The starting design is an 89-residue helical minibinder directed at V-type ATP synthase subunit F from Eubacteriales. All structures here are computed, so every effect on binding is a prediction, not a measurement.

Target sequence: MYKIGVIGDKDSILGFKAVGMSVFPVTTPSEAQETLERIAEEQYAVIYITEHIAKDIVKTIEKYNERRFPAIIPIPGNQGSLGIGMSSIKKSVERAVGADILFRDN

Starting binder sequence: SGEEEERQKRIFESVVKKFNAAYWLLAGVEWIDENYGGEAREELKGIVKEEVLEMINNIYKEAKEQTKRPGILAFAEAEYEELKKLIAQ

The predicted pose of the binder on its target:
């Protein structure tokens, strides 16, 4: 069974670790290249990578363009919605701001 | 009271963070749609959707185990149902 992995800076990937994803913190392009090359040969169907990291290792990512697996998918490191729409992420952020109201109403 | 309210706030923030992670992973479906075709596209989308569905089931279950606060539970249910709709697309 194939897995999903996440490569990125430590702060950007903490949420993914919290939901049980395989996460791979990296700080330099050399670490990112080495990590991607290693886990691309493991049982990952999809590898997410933060955009800040991905931009520094484009040639490494391109090695996998013709392969069916893994799909290497860039995600923003700090904010923004990649595909479901800004309203979903904005809605979640707006709900978090309203947390005190939810706790006080009852 | 202050300690309990802080604990509930931490629970809520954790629930929000976990559902946000699910949204980001599911956004990968759109990227897959734009960059893959044929059997590979459908297989990859299925893998992502299956993983996100399992993830939100766990997030919702954990929320119900951690708190009785109606506001937090209503939020978790709303996010869970919304993500299920997006997965079904």
């Amino acid at each position: 069974m194939y897995k999903i992995g996440v490569i990125g800076d430590k702060d950007s990937i903490l949420g993914f670790k919290a939901v049980g994803m395989s996460v791979f913190p990296v700080t330099t392009p050399s670490e990112a290249q080495e990590t991607l090359e290693r886990i691309a040969e493991e049982q990952y169907a999809v590898i997410y990578i933060t955009e800040h990291i991905a931009k520094d290792i484009v040639k490494t990512i391109e090695k996998y363009n013709e392969r069916r697996f893994p799909a290497i998918i860039p995600i923003p490191g700090n904010q923004g919605s990649l595909g479901i729409g800004m309203s979903s992420i904005k809605k979640s952020v707006e709900r978090a701001v309203g947390a005190d109201i939810l706790f006080r109403d009852n | 009271s202050g300690e309990e309210e802080e604990r509930q706030k931490r629970i809520f923030e954790s629930v929000v963070k976990k559902f946000n992670a699910a949204y980001w992973l599911l956004a990968g479906v759109e990227w897959i749609d734009e960059n893959y075709g044929g059997e590979a596209r459908e297989e990859l989308k299925g893998i992502v959707k299956e993983e996100v569905l399992e993830m939100i089931n766990n997030i919702y279950k954990e929320a119900k185990e951690q708190t009785k606060r109606p506001g937090i539970l209503a939020f978790a249910e709303a996010e869970y149902e919304e993500l299920k709709k997006l997965i079904a697309q």

Binder helix 1 lies along a largely hydrophobic surface. Its L25 sits against target F16, M21 and Y48 and forms a backbone hydrogen bond to that tyrosine, while binder W31 and I32 cover target I73. After a loop containing binder Y36, helix 2 runs past target R68, F69, I4 and V19, with binder E43 forming a salt bridge to the arginine. Helix 3 meets target R95 and F103 near that chain's C-terminus.

Substitutions always refer to the binder. Each mutant is built on and compared with the baseline, the best design up to that point.

## Mutant 1: W24N

W24N is predicted to bind more tightly and becomes the baseline. In helix 1, the tryptophan lies against target F16 and P76, whereas asparagine keeps only F16. Binder L44 also loses target A45. The reduced contacts do not explain the gain, although the site may accommodate a small polar side chain more easily than an indole.

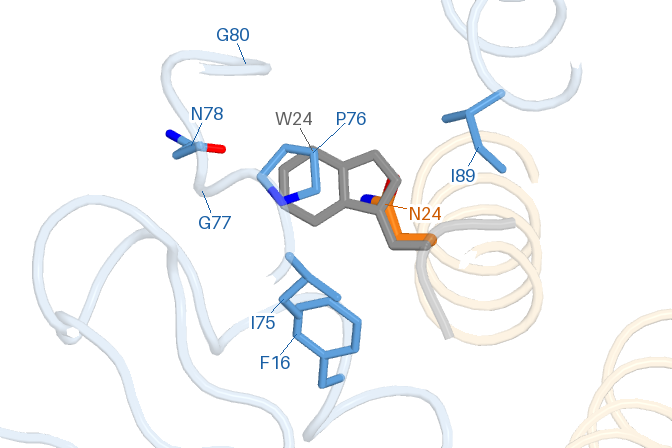
W24N near target F16, I75 and P76, with the old side chain gray, the new one orange and target residues blue. Only one of the repeated predictions is pictured each time, with dashes for its possible hydrogen bonds; the description keeps to bonds found in a majority of the models.

## Mutant 2: V16M/A21L/I47D

V16M/A21L/I47D ranks far worse. In helix 1, position 16 loses target A96, and position 21 trades target V19 for G15. In helix 2, D47 only grazes target I4 and A45. The binder moves, and its K17, K18 and N24 lose contacts. Crowding by leucine or a charge beside nonpolar residues could be responsible, but these effects are not separated.

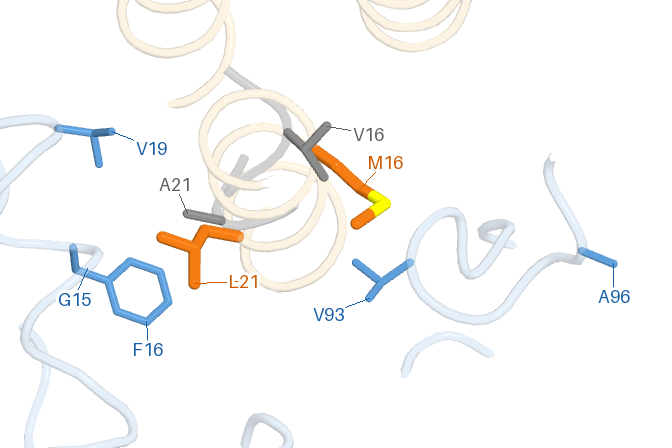
A21L and V16M with target G15, F16, V19, V93 and A96.

## Mutant 3: Q8V/G71F

Q8V/G71F leaves the ranking essentially unchanged and is not kept. Binder Q8 in helix 1 and G71 in helix 3 only brush target F103 and L102, respectively. The binder repositions, and neither replacement engages the target consistently, so the added hydrophobic surface appears to go unused.

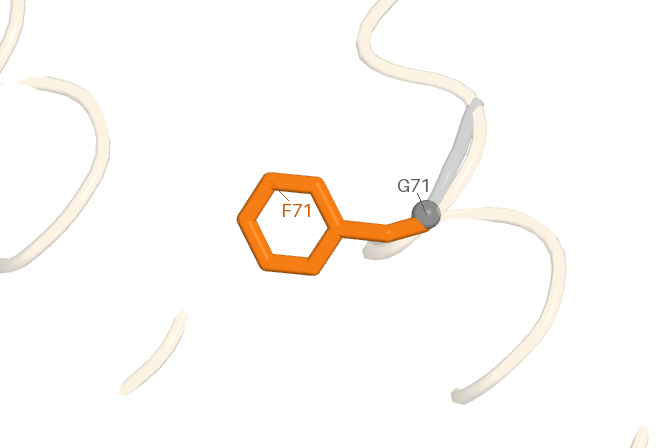
G71F, with the old binder overlaid on the new pose and no target residue near enough to draw.

## Mutant 4: L25E/I32E

L25E/I32E produces a large predicted loss. In the baseline, these helix 1 residues cover target F16, M21, Y48 and I73. The mutant cannot be placed reliably, so its contacts are unknown. Burying carboxylates on this hydrophobic surface is probably costly, though neither substitution can be blamed alone.

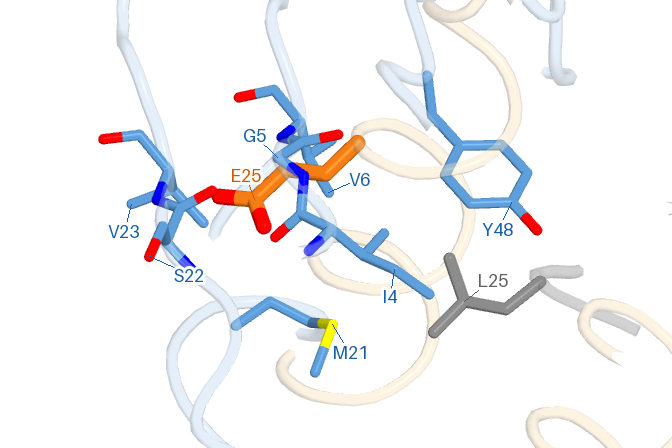
L25E overlaid on the earlier pose, near target I4, M21 and Y48.

## Mutant 5: L25G

L25G is predicted to bind more weakly. Glycine preserves the backbone hydrogen bond to target Y48 but gives up the packing against target F16, M21 and Y48. The binder settles differently, with new contacts that include its M55 on target F16. These apparently fail to compensate, suggesting that the leucine side chain itself matters.

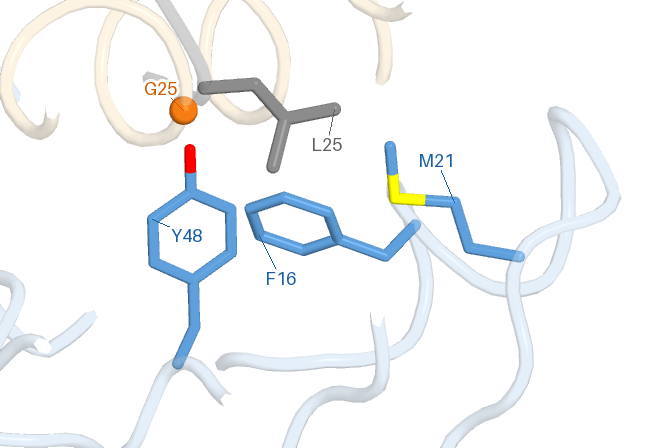
L25G beside target F16, M21 and Y48.

## Mutant 6: N24T/I72Y

N24T/I72Y ranks better, and both substitutions carry forward. Threonine retains target F16 and adds I75, plausibly because its methyl group offers nonpolar contact without the bulk of tryptophan. In helix 3, position 72 moves from target F103 to D100. As the binder adjusts, its E5 forms a salt bridge with target R104, and its F12 and V16 reach target V93. This comparison alone cannot apportion the gain.

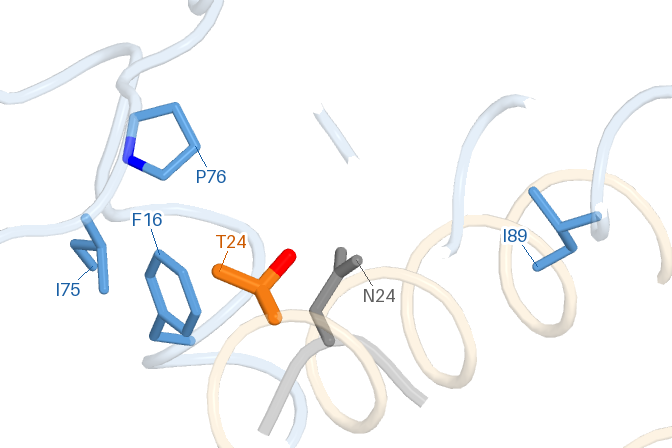
N24T among target F16, I75, P76 and I89.

## Mutant 7: E43M/E79D

E43M/E79D ranks level with the baseline, which is retained. Methionine in helix 2 replaces the salt bridge to target R68 with packing against R68 and F69, perhaps an even exchange. In helix 3, the shorter aspartate loses the hydrogen bond to target S92. Neither polar interaction appears indispensable.

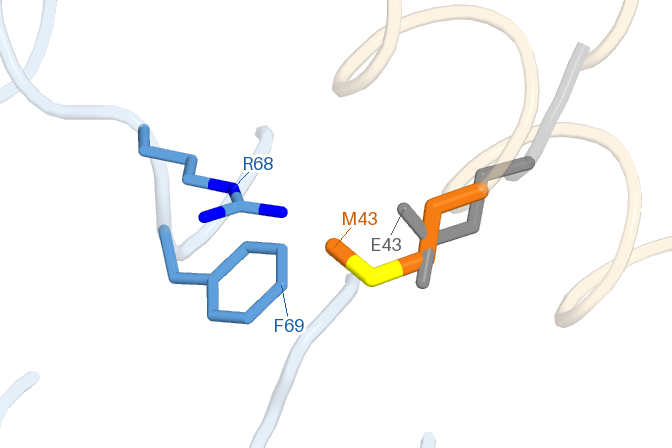
E43M next to target R68 and F69.

## Mutant 8: E79L

E79L brings a predicted loss. Leucine exchanges the hydrogen bond to target S92 for contact with target M86. The binder shifts, separating its F12 from target V93 and A96 and its E5 from target R104. Because the mutant containing E79D tolerates losing the same hydrogen bond, the rearrangement or the removal of negative charge is a likelier cause.

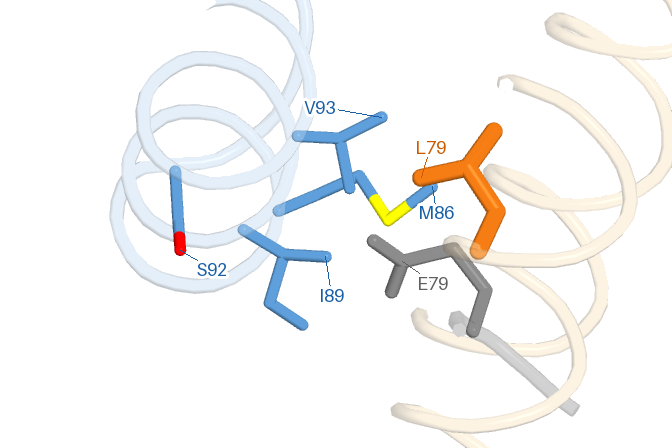
E79L with target M86, I89, S92 and V93.

## Mutant 9: Y36R

Y36R gives a predicted gain and joins the baseline. The loop tyrosine rests against target A71, whereas arginine hydrogen-bonds to the backbone of target R67 and R68. Backbone carbonyls are good partners for a guanidinium group, which may explain why a positive residue is favored even beside target arginines.

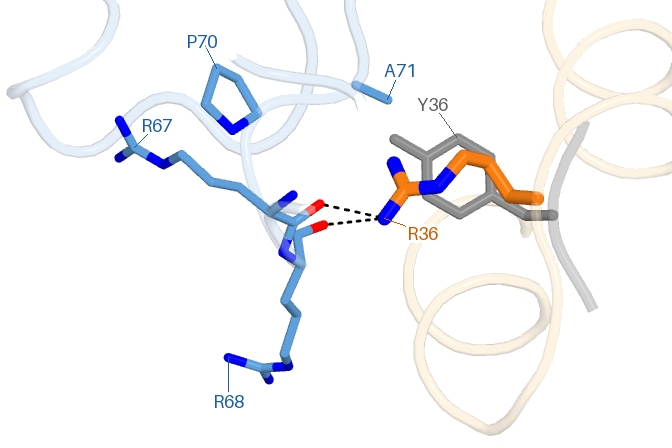
Y36R near target R67, R68, P70 and A71.

## Mutant 10: K18W/R36D/V48K

K18W/R36D/V48K is predicted to bind far more weakly. No dependable bound arrangement emerges, so interpretation rests on the baseline. Tryptophan adds bulk beside target A18 and V19, aspartate cannot donate arginine's hydrogen bonds to the target backbone, and lysine brings charge toward target I4, V46 and Y48. Any of these could contribute.

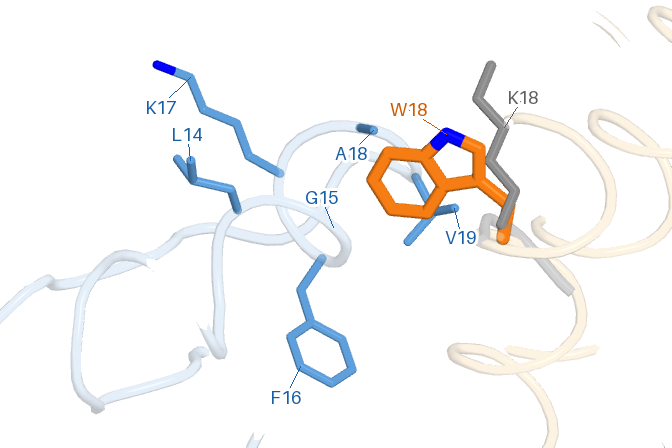
K18W superimposed on the earlier pose, near target G15, A18 and V19.

## Mutant 11: Y72I

The reversion Y72I makes no appreciable difference to the ranking, so tyrosine stays. Isoleucine gives up target D100 and only skims target L102, while binder E79 gains a salt bridge to target R95. This tolerance suggests that N24T supplies most of the predicted gain in mutant 6.

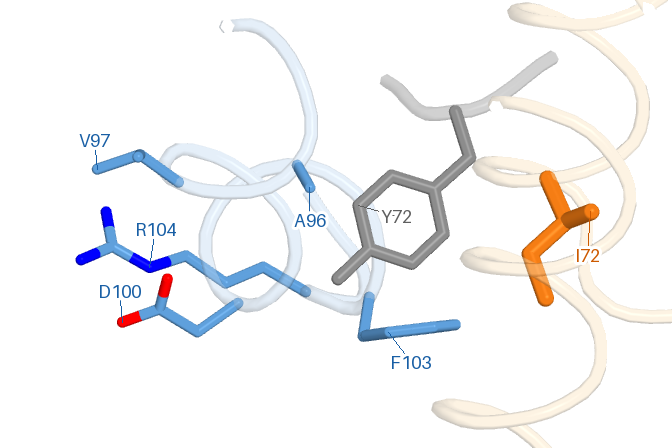
Y72I with target A96, D100, F103 and R104.

## Mutant 12: T24N/R36Q/A40D

T24N/R36Q/A40D ranks far below the baseline. Asparagine loses target I75, and glutamine replaces the loop's hydrogen bonds to the target backbone with a marginal approach to target A71. In helix 2, D40 gains a salt bridge to target R68, but this does not rescue the combination. The result fits useful roles for binder T24 and R36 without isolating either.

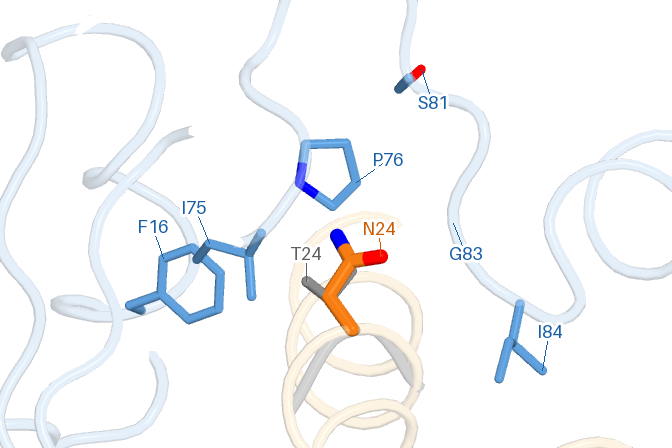
T24N beside target F16, I75 and P76.

## Mutant 13: V16D

V16D has little predicted effect and is not adopted. Valine in helix 1 touches target V93, while aspartate finds no lasting partner. The binder moves and also loses contacts with target A96 and R104. This part of the interface may contribute little, or may adjust enough to leave the charge in solvent.

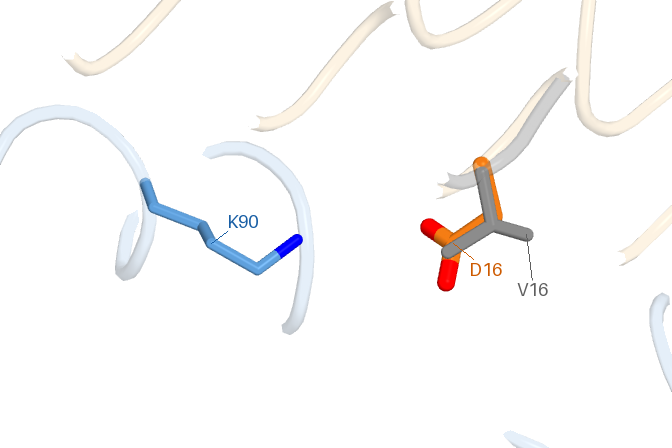
V16D near target K90, with the old binder overlaid on the new pose.

## Mutant 14: V48I

V48I ranks about the same, leaving the baseline in place. Valine in helix 2 sits at the limit of contact with target I4, V46 and Y48. The slightly larger isoleucine reaches target V46 properly, but that packing alone yields no clear predicted benefit.

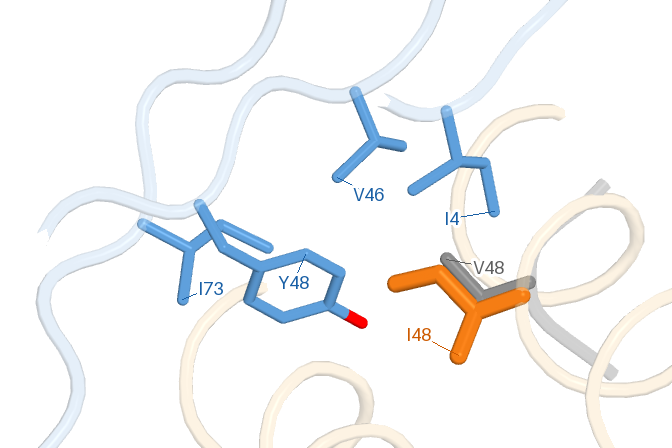
V48I among target I4, V46, Y48 and I73.

## Mutant 15: F12E

With F12E, predicted binding is essentially unchanged, and phenylalanine is retained. Its ring, early in helix 1, lies on target V93 and A96, whereas glutamate only brushes target F103 in a repositioned complex. As with V16D, hydrophobic contact with this target region appears dispensable.

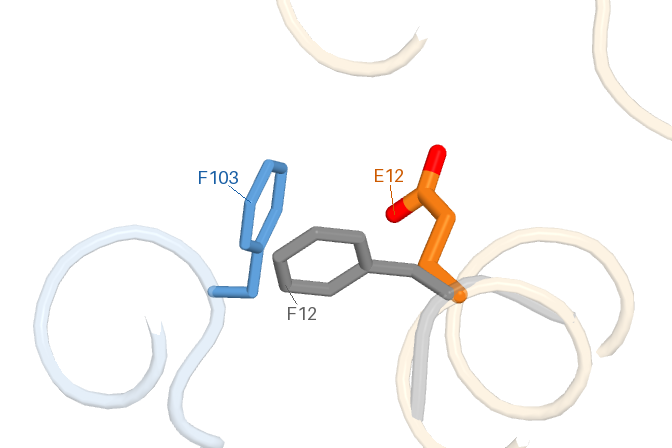
F12E near target F103, with the old binder superimposed on the new pose.

## Mutant 16: G71Y

G71Y is neutral in the ranking and does not carry forward. Glycine scarcely reaches target A96 and D100, while tyrosine settles against target I101 and L102. Binder E5 meanwhile loses target R104, and binder F12 loses target A96. These changes may cancel, or may all matter little.

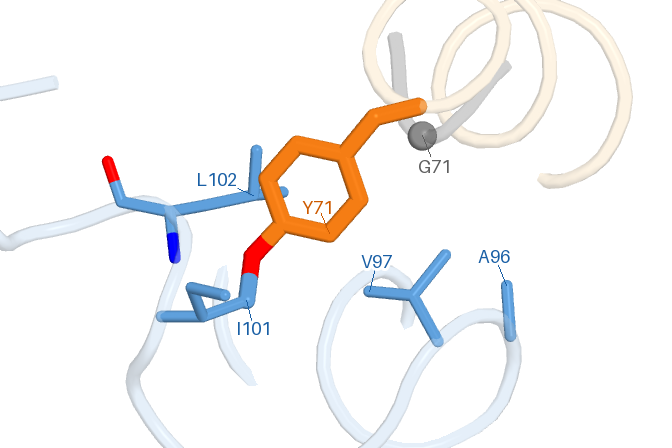
G71Y with target A96, V97, I101 and L102.

## Mutant 17: K18I

K18I ranks worse. Lysine in helix 1 spans target A18 and V19, but isoleucine touches only the latter. Binder A21 also loses target V19, and binder M55 loses target M21. A long, flexible side chain may fit here better than a branched one, despite being less hydrophobic.

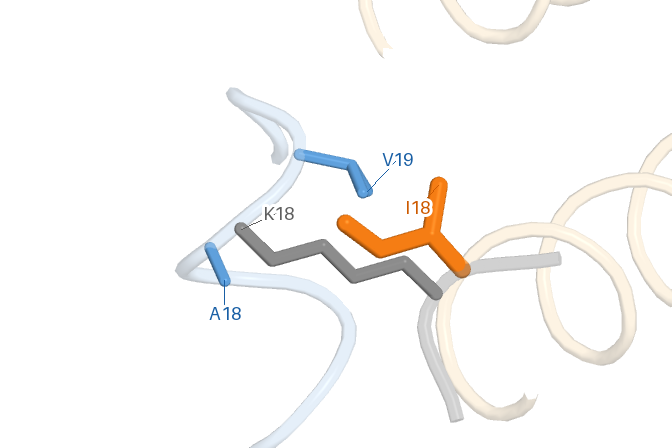
K18I beside target A18 and V19.

## Mutant 18: K17L/V48I/M55I

K17L/V48I/M55I is predicted to bind more tightly and becomes the baseline. In helix 1, leucine lies against target G15, where lysine has no stable contact, and binder A21 switches from target V19 to G15. In helix 2, I48 reaches target V46, and I55 preserves methionine's contacts with target V19 and M21. Since V48I alone is neutral, the gain probably involves K17L, M55I or the combination. Covering the shallow surface at the target glycine is one plausible contribution.

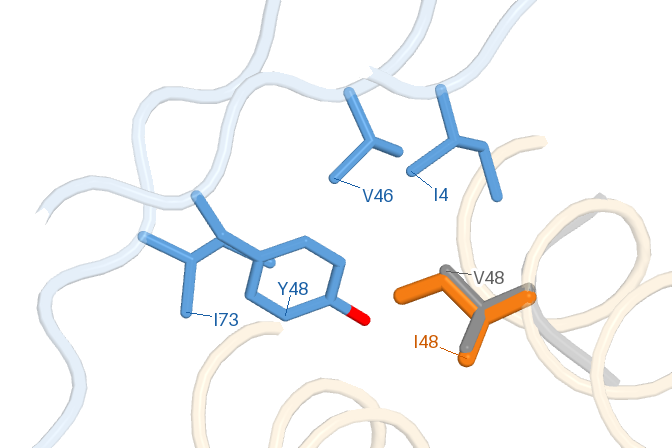
V48I in the combined mutant, with target I4, V46, Y48 and I73.

## Mutant 19: N20H/Y23S/P70V

N20H/Y23S/P70V ranks on a par with the baseline and is set aside. In helix 1, N20 hydrogen-bonds to the backbone of target M86 and binder Y23 leans on target I89. In helix 3, P70 meets target F103. None of the replacements maintains a target contact, although binder I59 gains target V19. The lost interactions may be peripheral.

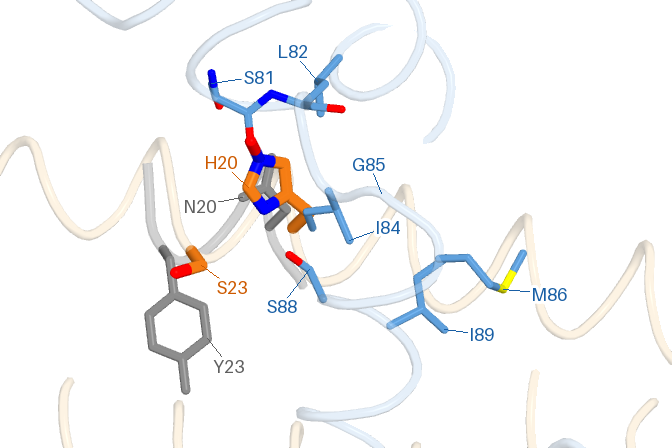
N20H and Y23S near target G85, M86, S88 and I89.

## Final design and target preferences

The best design overall is mutant 18, which carries K17L/W24T/Y36R/V48I/M55I/I72Y relative to the start. It ranks far better than the starting design, and its interface is modeled with confidence.

Final binder sequence: SGEEEERQKRIFESVVLKFNAAYTLLAGVEWIDENRGGEAREELKGIIKEEVLEIINNIYKEAKEQTKRPGYLAFAEAEYEELKKLIAQ

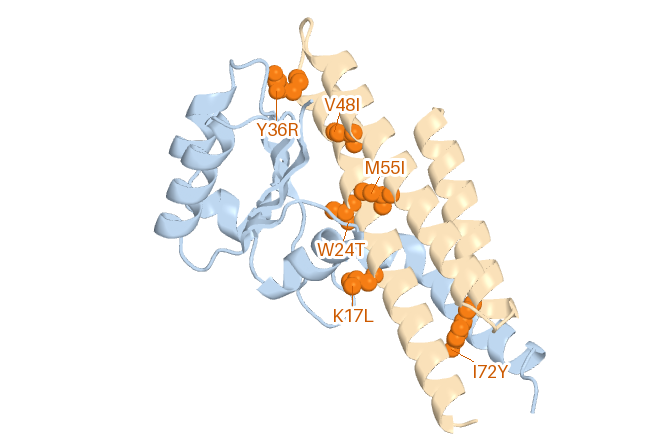
The final complex, with the target pale blue, the binder pale orange and side chains that differ from the start as orange spheres.

The predictions favor a binder whose first two helices cover the hydrophobic surface around target F16, V19, M21, Y48 and I73. The clearest preferences are leucine at binder position 25, a compact residue such as threonine at 24, and lysine over isoleucine at 18. In the loop, arginine at 36 is favored, apparently as a hydrogen-bond donor to the backbone of target R67 and R68. Alanine at binder position 21 and aliphatic residues at 17, 32, 47, 48 and 55 complete the interface, although their support comes mainly from combined substitutions.

Binder positions facing the target's C-terminal region, including 12, 16, 71 and 72, tolerate considerable change, and extra contacts there bring no clear predicted benefit. Position 79 is an exception, where an acidic residue fares better than leucine. The predictions argue against removing the side chain at 25 or restoring tryptophan at 24 and, less directly, against giving up arginine at 36 or placing charges on the target's central hydrophobic surface.